# Mutating a minibinder against a bacterial transcriptional regulator

The target was a bacterial transcriptional regulator.

Target sequence: MSTRERSGCPISLSLELIGDRWTLLIIRDLVFAGKRHFREFLQSDEGISSRTLAERLQTLQGEGILTRSDDPTHGLKAIYRLTEAGIDLLPVLATLGAWGSKYRKADDELARVANDLAAGGEPALAPMKEKLRAEHLGRASPADRGEISKPPPPPRFARQIKS

Starting binder: DLEEFFRNRGRYSREEQLRRMAVYFEEFIRNHRVTDELLDLMEELMYAFINGDDEEAEKRFEELMEEIRRQ

A model of the two together, with the target as the first chain:
């Protein structure tokens, strides 16, 4: 990092953290696909390498966007969770998806889902944020604690956006 | 060969070690059905390489190879 004065522009400051190809896709997977483990992030359709994933997860931890903790109750070693700052990226993802559906060639079904989410505005996003807060900042769900078997992933909004 | 690479990794820069380790992992995952235990060990080994922690890398690599042999 240069010792030059950083830009004070909030967009520029944001891009220092989320301006690469992979970071918002990782957040998408945490927010919409319910992914919590390294191996789940590796399975993304975009094909992130294990090196890039590890480097991005480490950066996101150091910047306060994610936490990493051990969960030996499932035989799993590490669980990644969003912080409040990470959860606040949900509206950014919603708007980004709508923009992409309009100006990039997106699958028709995924474009419709992205547009519906963005059009729903705060009434649609607020309960999603509260669910994320409960899952990531508060008590872990029974599945995360190993009290029930991990369910198969449901069809996900994230998959519908990224294809 | 992953084991040969690991034993001789000092011949490469840290950047090249990391790049090569990631390629081996991706090829392994593509060609095998890997368990959660293997993926957890791969994750820890990748962090050891990123952090330049050779003692941790040796420990995790030994655990990884032992787990591979169990399958």
């Amino acid at each position: 990092m240069s010792t030059r004065e950083r830009s004070g522009c909030p967009i520029s400051l944001s891009l220092e953290l989320i301006g690469d190809r992979w970071t918002l896709l990782i957040i998408r997977d945490l927010v919409f696909a319910g992914k919590r483990h390294f191996r789940e992030f590796l399975q993304s359709d975009e094909g992130i390498s294990s090196r890039t994933l590890a480097e991005r997860l480490q950066t996101l931890q150091g910047e306060g966007i994610l936490t990493r903790s051990d969960d030996p109750t499932h035989g799993l070693k590490a669980i990644y969770r969003l912080t409040e700052a990470g959860i606040d990226l949900l509206p950014v993802l919603a708007t980004l998806g709508a923009w992409g559906s309009k100006y990039r060639k997106a699958d028709d079904e995924l474009a419709r889902v992205a547009n519906d989410l963005a059009a729903g505005g705060e009434p649609a996003l607020a309960p999603m944020k509260e669910k994320l807060r409960a899952e990531h900042l508060g008590r872990a769900s029974p599945a995360d604690r190993g009290e029930i078997s991990k369910p198969p992933p449901p069809p996900r909004f994230a998959r519908q956006i990224k294809s | 060969d992953l084991e040969e690479f690991f034993r001789n990794r000092g011949r490469y820069s840290r950047e090249e070690q990391l790049r090569r380790m990631a390629v081996y992992f991706e090829e392994f995952i593509r060609n095998h059905r890997v368990t959660d235990e293997l993926l957890d060990l791969m994750e820890e080994l990748m962090y050891a390489f990123i952090n330049g922690d050779d003692e941790e890398a040796e420990k995790r690599f030994e655990e990884l190879m032992e787990e591979i042999r169990r399958q």

Nothing was measured in the lab; every structure and outcome here was a computed prediction.

## Glutamate 43 to leucine and methionine 46 to tyrosine

The first candidate changed the binder's glutamate 43 to leucine and methionine 46 to tyrosine, and predicted affinity decreased sharply. In the binder's third helix, Glu43 had lain against target Phe38, formed a salt bridge with Arg68 and hydrogen-bonded to Tyr80, while Met46 touched target Arg51 and Ala54. Leucine could make neither polar bond, but the complex was too uncertain to assign blame. The starting binder remained the working design.

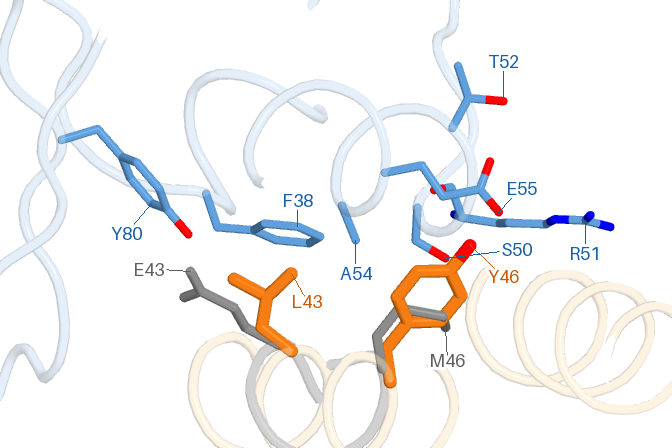
Leu43 and Tyr46 overlaid on the earlier pose near target Phe38, Arg51, Ala54 and Tyr80, with old side chains gray, new ones orange and target residues blue. Each close-up shows one of several predicted models, with close polar atoms joined by dashes; the discussion ignores those that don't recur across predictions.

## Tyrosine 47 to isoleucine

Mutating tyrosine 47 to isoleucine was predicted to boost binding. The tyrosine, also in the third helix, had contacted target Ala54, Gln58 and Arg68 and hydrogen-bonded to Tyr80. Isoleucine kept only Gln58, and binder Met46 lost touch with target Arg51, so the contacts did not explain the gain. This became the working design.

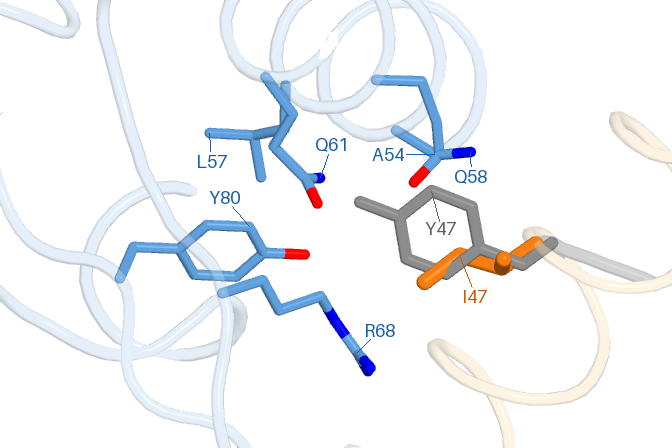
Tyrosine 47 to isoleucine, with target Ala54, Gln58, Arg68 and Tyr80.

## Isoleucine 47 to valine

With isoleucine 47 changed to valine, the candidate was expected to be a much weaker binder. No reliable complex emerged. Valine, one carbon smaller, may have fallen short of target Gln58, which both isoleucine and tyrosine had reached. Ile47 stayed.

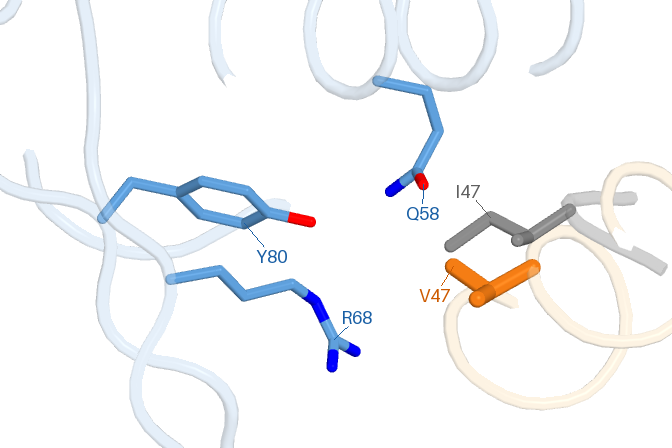
Isoleucine 47 to valine, with target Gln58, Arg68 and Tyr80.

## Glutamate 44 to serine

Changing glutamate 44 to serine decreased predicted affinity. This third-helix glutamate had formed a salt bridge with target Arg68, which the short, neutral serine only grazed. Binder Asp40 gained contact with target Leu76, and Ile47 with Arg68, but these apparently could not replace the charge pairing. Glu44 was retained.

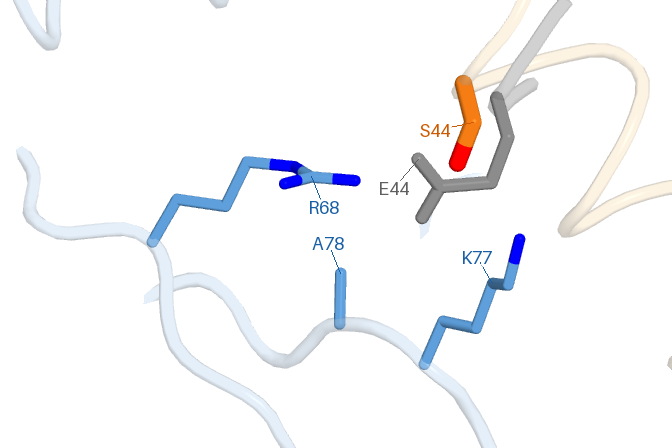
Glutamate 44 to serine, with target Arg68, Lys77 and Ala78.

## Glutamate 43 to tyrosine

The mutation of glutamate 43 to tyrosine was predicted to diminish binding greatly. The binder could no longer be placed with confidence. Tyrosine could still form hydrogen bonds, so the loss suggested that the site beside target Arg68 and Tyr80 needed glutamate's charge, its slimmer shape, or both. The mutation was discarded.

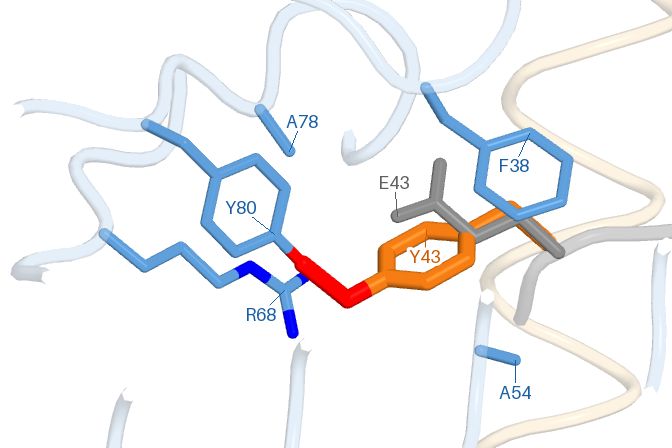
Glutamate 43 to tyrosine, with target Phe38, Arg68 and Tyr80.

## Glutamate 43 to tyrosine and isoleucine 47 to asparagine

Pairing glutamate 43 to tyrosine with isoleucine 47 to asparagine also brought a large decrease in predicted affinity. The pose was again unreliable. Asparagine put a polar group where isoleucine had met target Gln58, but Tyr43 alone had already caused such a drop, so little could be learned about Asn47. Neither was kept.

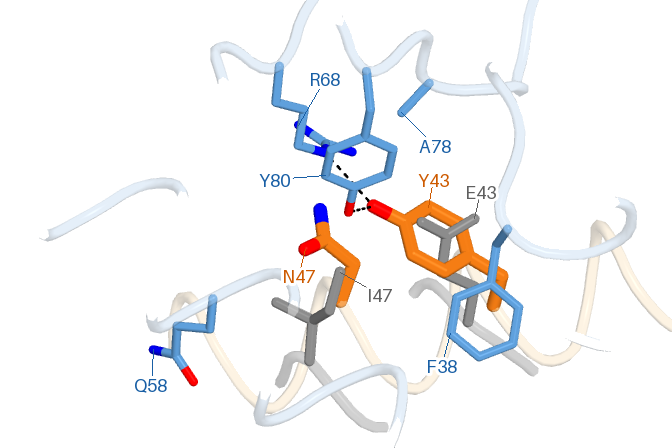
Tyr43 and Asn47, with target Phe38, Gln58, Arg68 and Tyr80.

## Glutamate 44 to aspartate and isoleucine 50 to serine

A candidate combining glutamate 44 to aspartate with isoleucine 50 to serine was expected to bind far more weakly. Its placement on the target was uncertain. Aspartate kept the charge but had less reach toward target Arg68, while serine removed the third-helix hydrophobic side chain that had covered target Ala54 and Glu55. Either could have been responsible, and both were dropped.

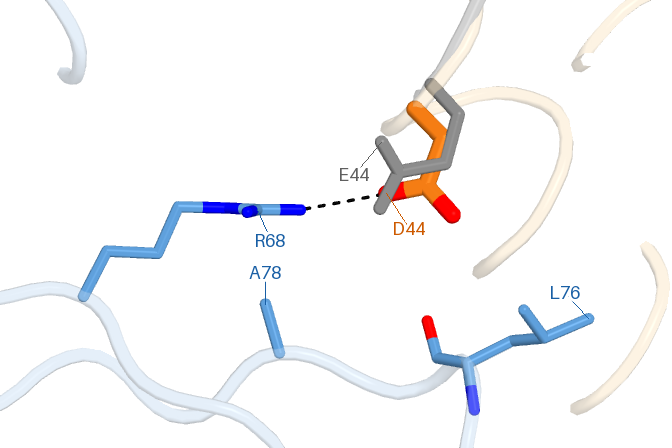
Glutamate 44 to aspartate, with target Arg68, Leu76 and Ala78.

## Leucine 18 to phenylalanine

Predicted affinity decreased when leucine 18, in the second helix, was mutated to phenylalanine. Leucine had rested against target Arg51, and the ring touched Glu55 as well. Binder Met46 and Ile47 picked up target Ser50 and Arg68, respectively, but binder Glu15 lost its salt bridge to Arg51. The bulkier ring may have disturbed that arginine's surroundings. Leu18 stayed.

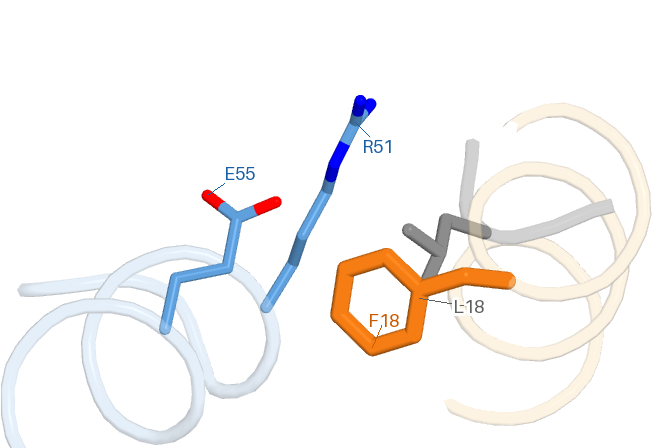
Leucine 18 to phenylalanine, with target Arg51 and Glu55.

## Glutamate 26 to aspartate and leucine 39 to tyrosine

Together, glutamate 26 to aspartate and leucine 39 to tyrosine were predicted to boost binding greatly. In the working design's second helix, Glu26 had only brushed target Ser49 and Ser50. The shorter aspartate hydrogen-bonded to both the backbone and side chain of Ser50, a typical way for a carboxylate to engage the start of a helix.

In the third helix, Leu39 had contacted target Arg39, and tyrosine extended this to Leu42. Binder Met46 also regained target Arg51. This candidate could not separate the two contributions, and both mutations entered the working design.

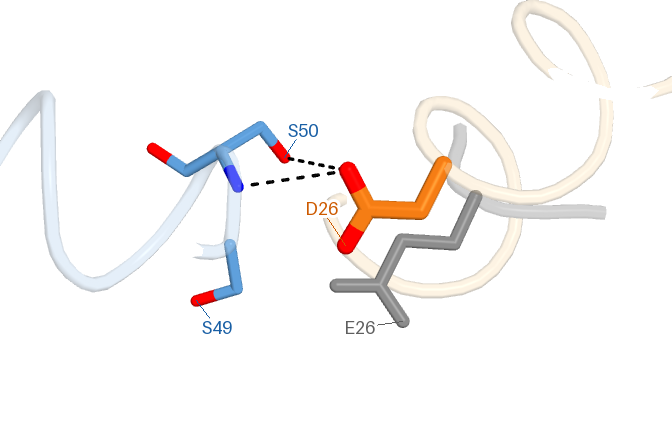
Glutamate 26 to aspartate, with target Ser49 and Ser50.

## Glutamate 43 to isoleucine

Mutating glutamate 43 to isoleucine gave what was expected to be a far weaker binder. No trustworthy pose was found. A hydrophobic side chain might have suited target Phe38, but it offered Arg68 and Tyr80 no polar partner, which probably mattered more. Glu43 remained.

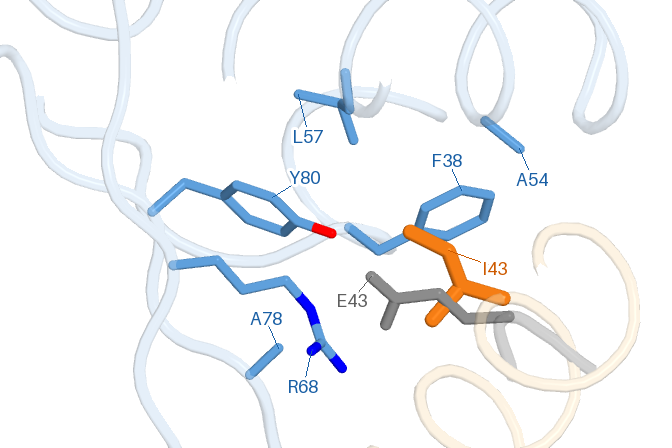
Glutamate 43 to isoleucine, with target Phe38, Arg68 and Tyr80.

## Glutamate 15 to glutamine and glutamate 43 to phenylalanine

Predicted affinity decreased steeply with glutamate 15 to glutamine and glutamate 43 to phenylalanine. In the second helix, Gln15 replaced the salt bridge to target Arg51 with a hydrogen bond. Phe43 nestled against target Phe38, Ala54, Leu57 and Tyr80, but gave up glutamate's polar bonds. Binder Glu44 and Arg60 also reached target Leu76, and binder Asn51 hydrogen-bonded to Gln58. Given the earlier results at position 43, the added packing probably failed to repay the lost bonds there. The candidate was set aside.

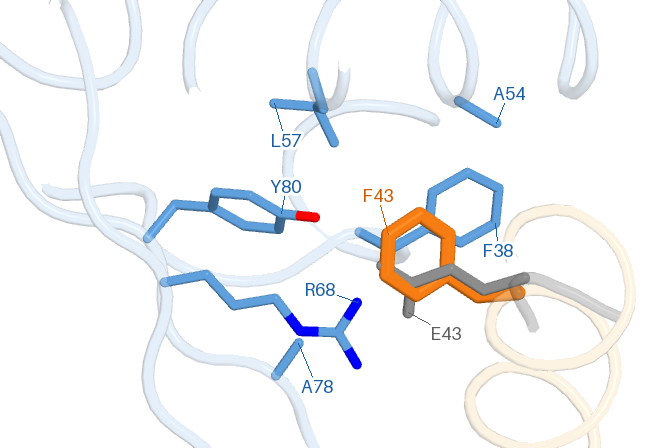
Glutamate 43 to phenylalanine, with target Phe38, Ala54, Leu57, Arg68 and Tyr80.

## Aspartate 26 to serine, tyrosine 39 to phenylalanine and isoleucine 50 to glutamine

Changing aspartate 26 to serine, tyrosine 39 to phenylalanine and isoleucine 50 to glutamine was predicted to diminish binding severely. The candidate removed the carboxylate bonded to target Ser50, took the hydroxyl off the ring beside target Arg39 and Leu42, and made the contact with Ala54, Glu55 and Gln58 polar. Without a dependable structure, these effects could not be untangled. None was kept.

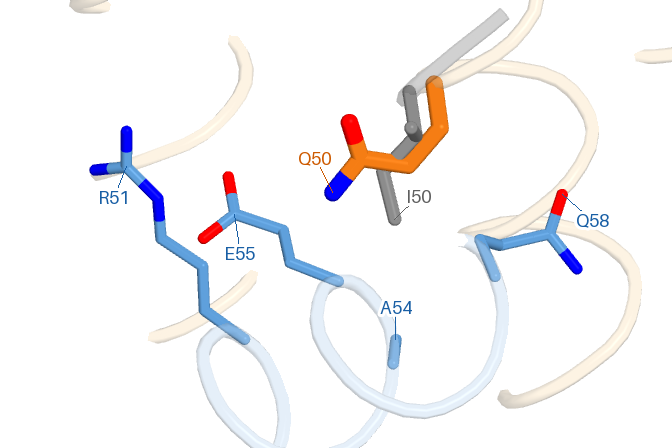
Isoleucine 50 to glutamine, overlaid on the earlier pose near target Ala54, Glu55 and Gln58.

## Glutamate 15 to glutamine and phenylalanine 49 to tyrosine

Combining glutamate 15 to glutamine with phenylalanine 49 to tyrosine increased predicted affinity. Gln15 again traded the salt bridge with target Arg51 for a hydrogen bond, while position 49, in the third helix, made no lasting target contact with either ring. Elsewhere, binder Asp26 settled against target Ser50, Asn51 hydrogen-bonded to target Gln58, and Met46 lost Arg51. The cause of the gain was unclear, but the salt bridge appeared dispensable. Both mutations joined the working design.

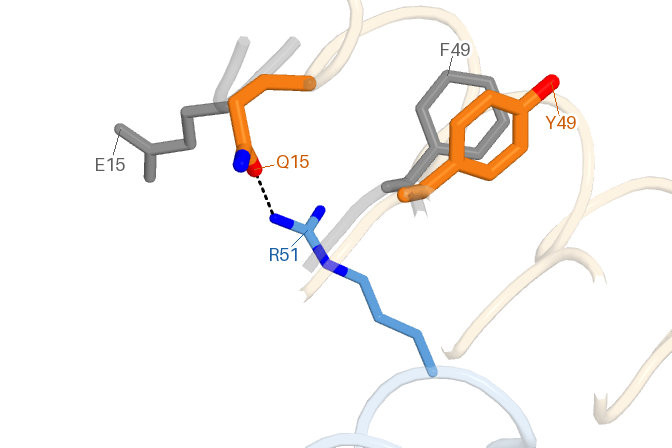
Gln15 and Tyr49, with target Arg51.

## Tyrosine 39 to leucine

Reverting tyrosine 39 to leucine was expected to make a much weaker binder. Leucine still touched target Arg39 but no longer reached Leu42. Binder Asp26 lost its packing against target Ser50, although Asp36 gained contact with target Arg39 and Met46 with Arg51. This lone mutation isolated tyrosine's value, which plausibly came from a ring long enough to span the arginine and the leucine. Tyr39 stayed.

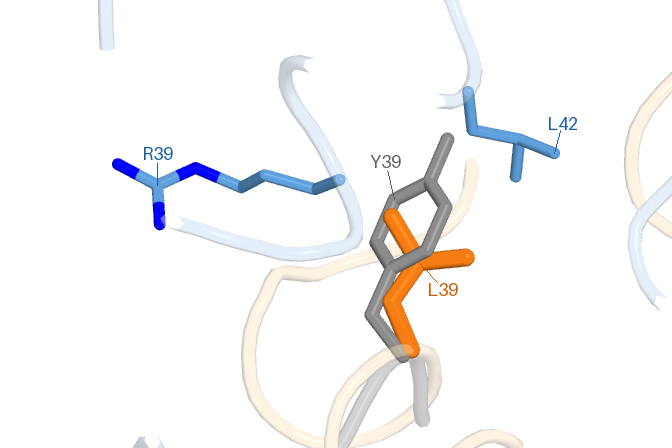
Tyrosine 39 to leucine, with target Arg39 and Leu42.

## Tyrosine 39 to glutamate and isoleucine 50 to methionine

With tyrosine 39 to glutamate and isoleucine 50 to methionine, predicted affinity decreased greatly. The complex could not be modelled convincingly. Glutamate might have paired with target Arg39 but had no ring to cover Leu42, and flexible methionine may have fitted target Ala54, Glu55 and Gln58 less snugly. Neither effect was isolated, and the working design stood.

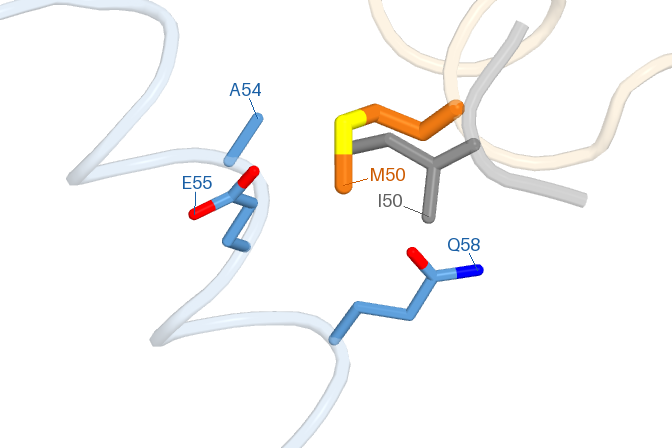
Isoleucine 50 to methionine, with target Ala54, Glu55 and Gln58.

## Glutamine 15 to alanine, alanine 22 to glycine and methionine 46 to leucine

The combination of glutamine 15 to alanine, alanine 22 to glycine and methionine 46 to leucine was predicted to boost binding. Ala15 gave up the hydrogen bond to target Arg51. In the same helix, Ala22 had leaned on that arginine, whereas glycine only skimmed it and Ser50. Leu46 preserved methionine's contacts with target Ser50 and Ala54, while binder Asp26 lost its packing against Ser50. These contacts did not account for the gain, and no single mutation could be credited. All three were carried forward.

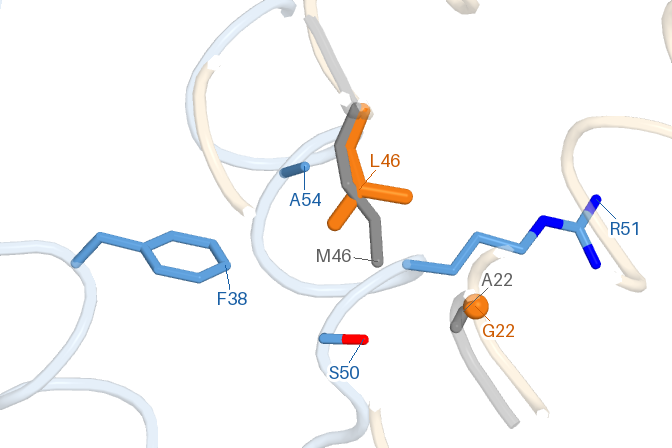
Leu46 and Gly22, with target Phe38, Ser50, Arg51 and Ala54.

## The final design

That last candidate was the best overall, with a confidently modelled interface and a large increase in predicted affinity over the start. It carried Ala15, Gly22, Asp26, Tyr39, Leu46, Ile47 and Tyr49.

Final binder: DLEEFFRNRGRYSRAEQLRRMGVYFDEFIRNHRVTDELYDLMEELLIAYINGDDEEAEKRFEELMEEIRRQ

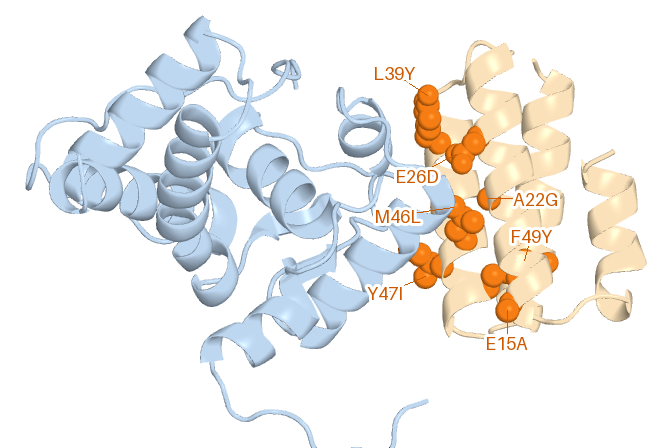
The final complex, with the target pale blue, the binder pale orange and side chains that differ from the start as orange spheres.

## What this target wants from a binder

The predictions favored a third helix with glutamate at position 43, engaging target Phe38, Arg68 and Tyr80, and another glutamate at 44, pairing with Arg68. They also favored tyrosine at 39 across target Arg39 and Leu42, and isoleucine at 47 against Gln58. Leu46 and Ile50 supplied hydrophobic cover around target Ala54, although neither position was varied alone. Binder Asp36 and Asn51, never mutated, added polar bonds to target Arg39 and Gln58.

In the second helix, the favored design had leucine at 18 against target Arg51 and aspartate at 26 bonded to Ser50, the latter never tested alone. A bond from position 15 to Arg51 appeared unnecessary.

The predictions argued against hydrophobic or aromatic replacements for Glu43, against shortening Tyr39, Glu44 or Ile47, and against phenylalanine at 18. Extra contacts were not favored when they came at the cost of the polar bonds to target Arg68 and Tyr80 made by the two glutamates.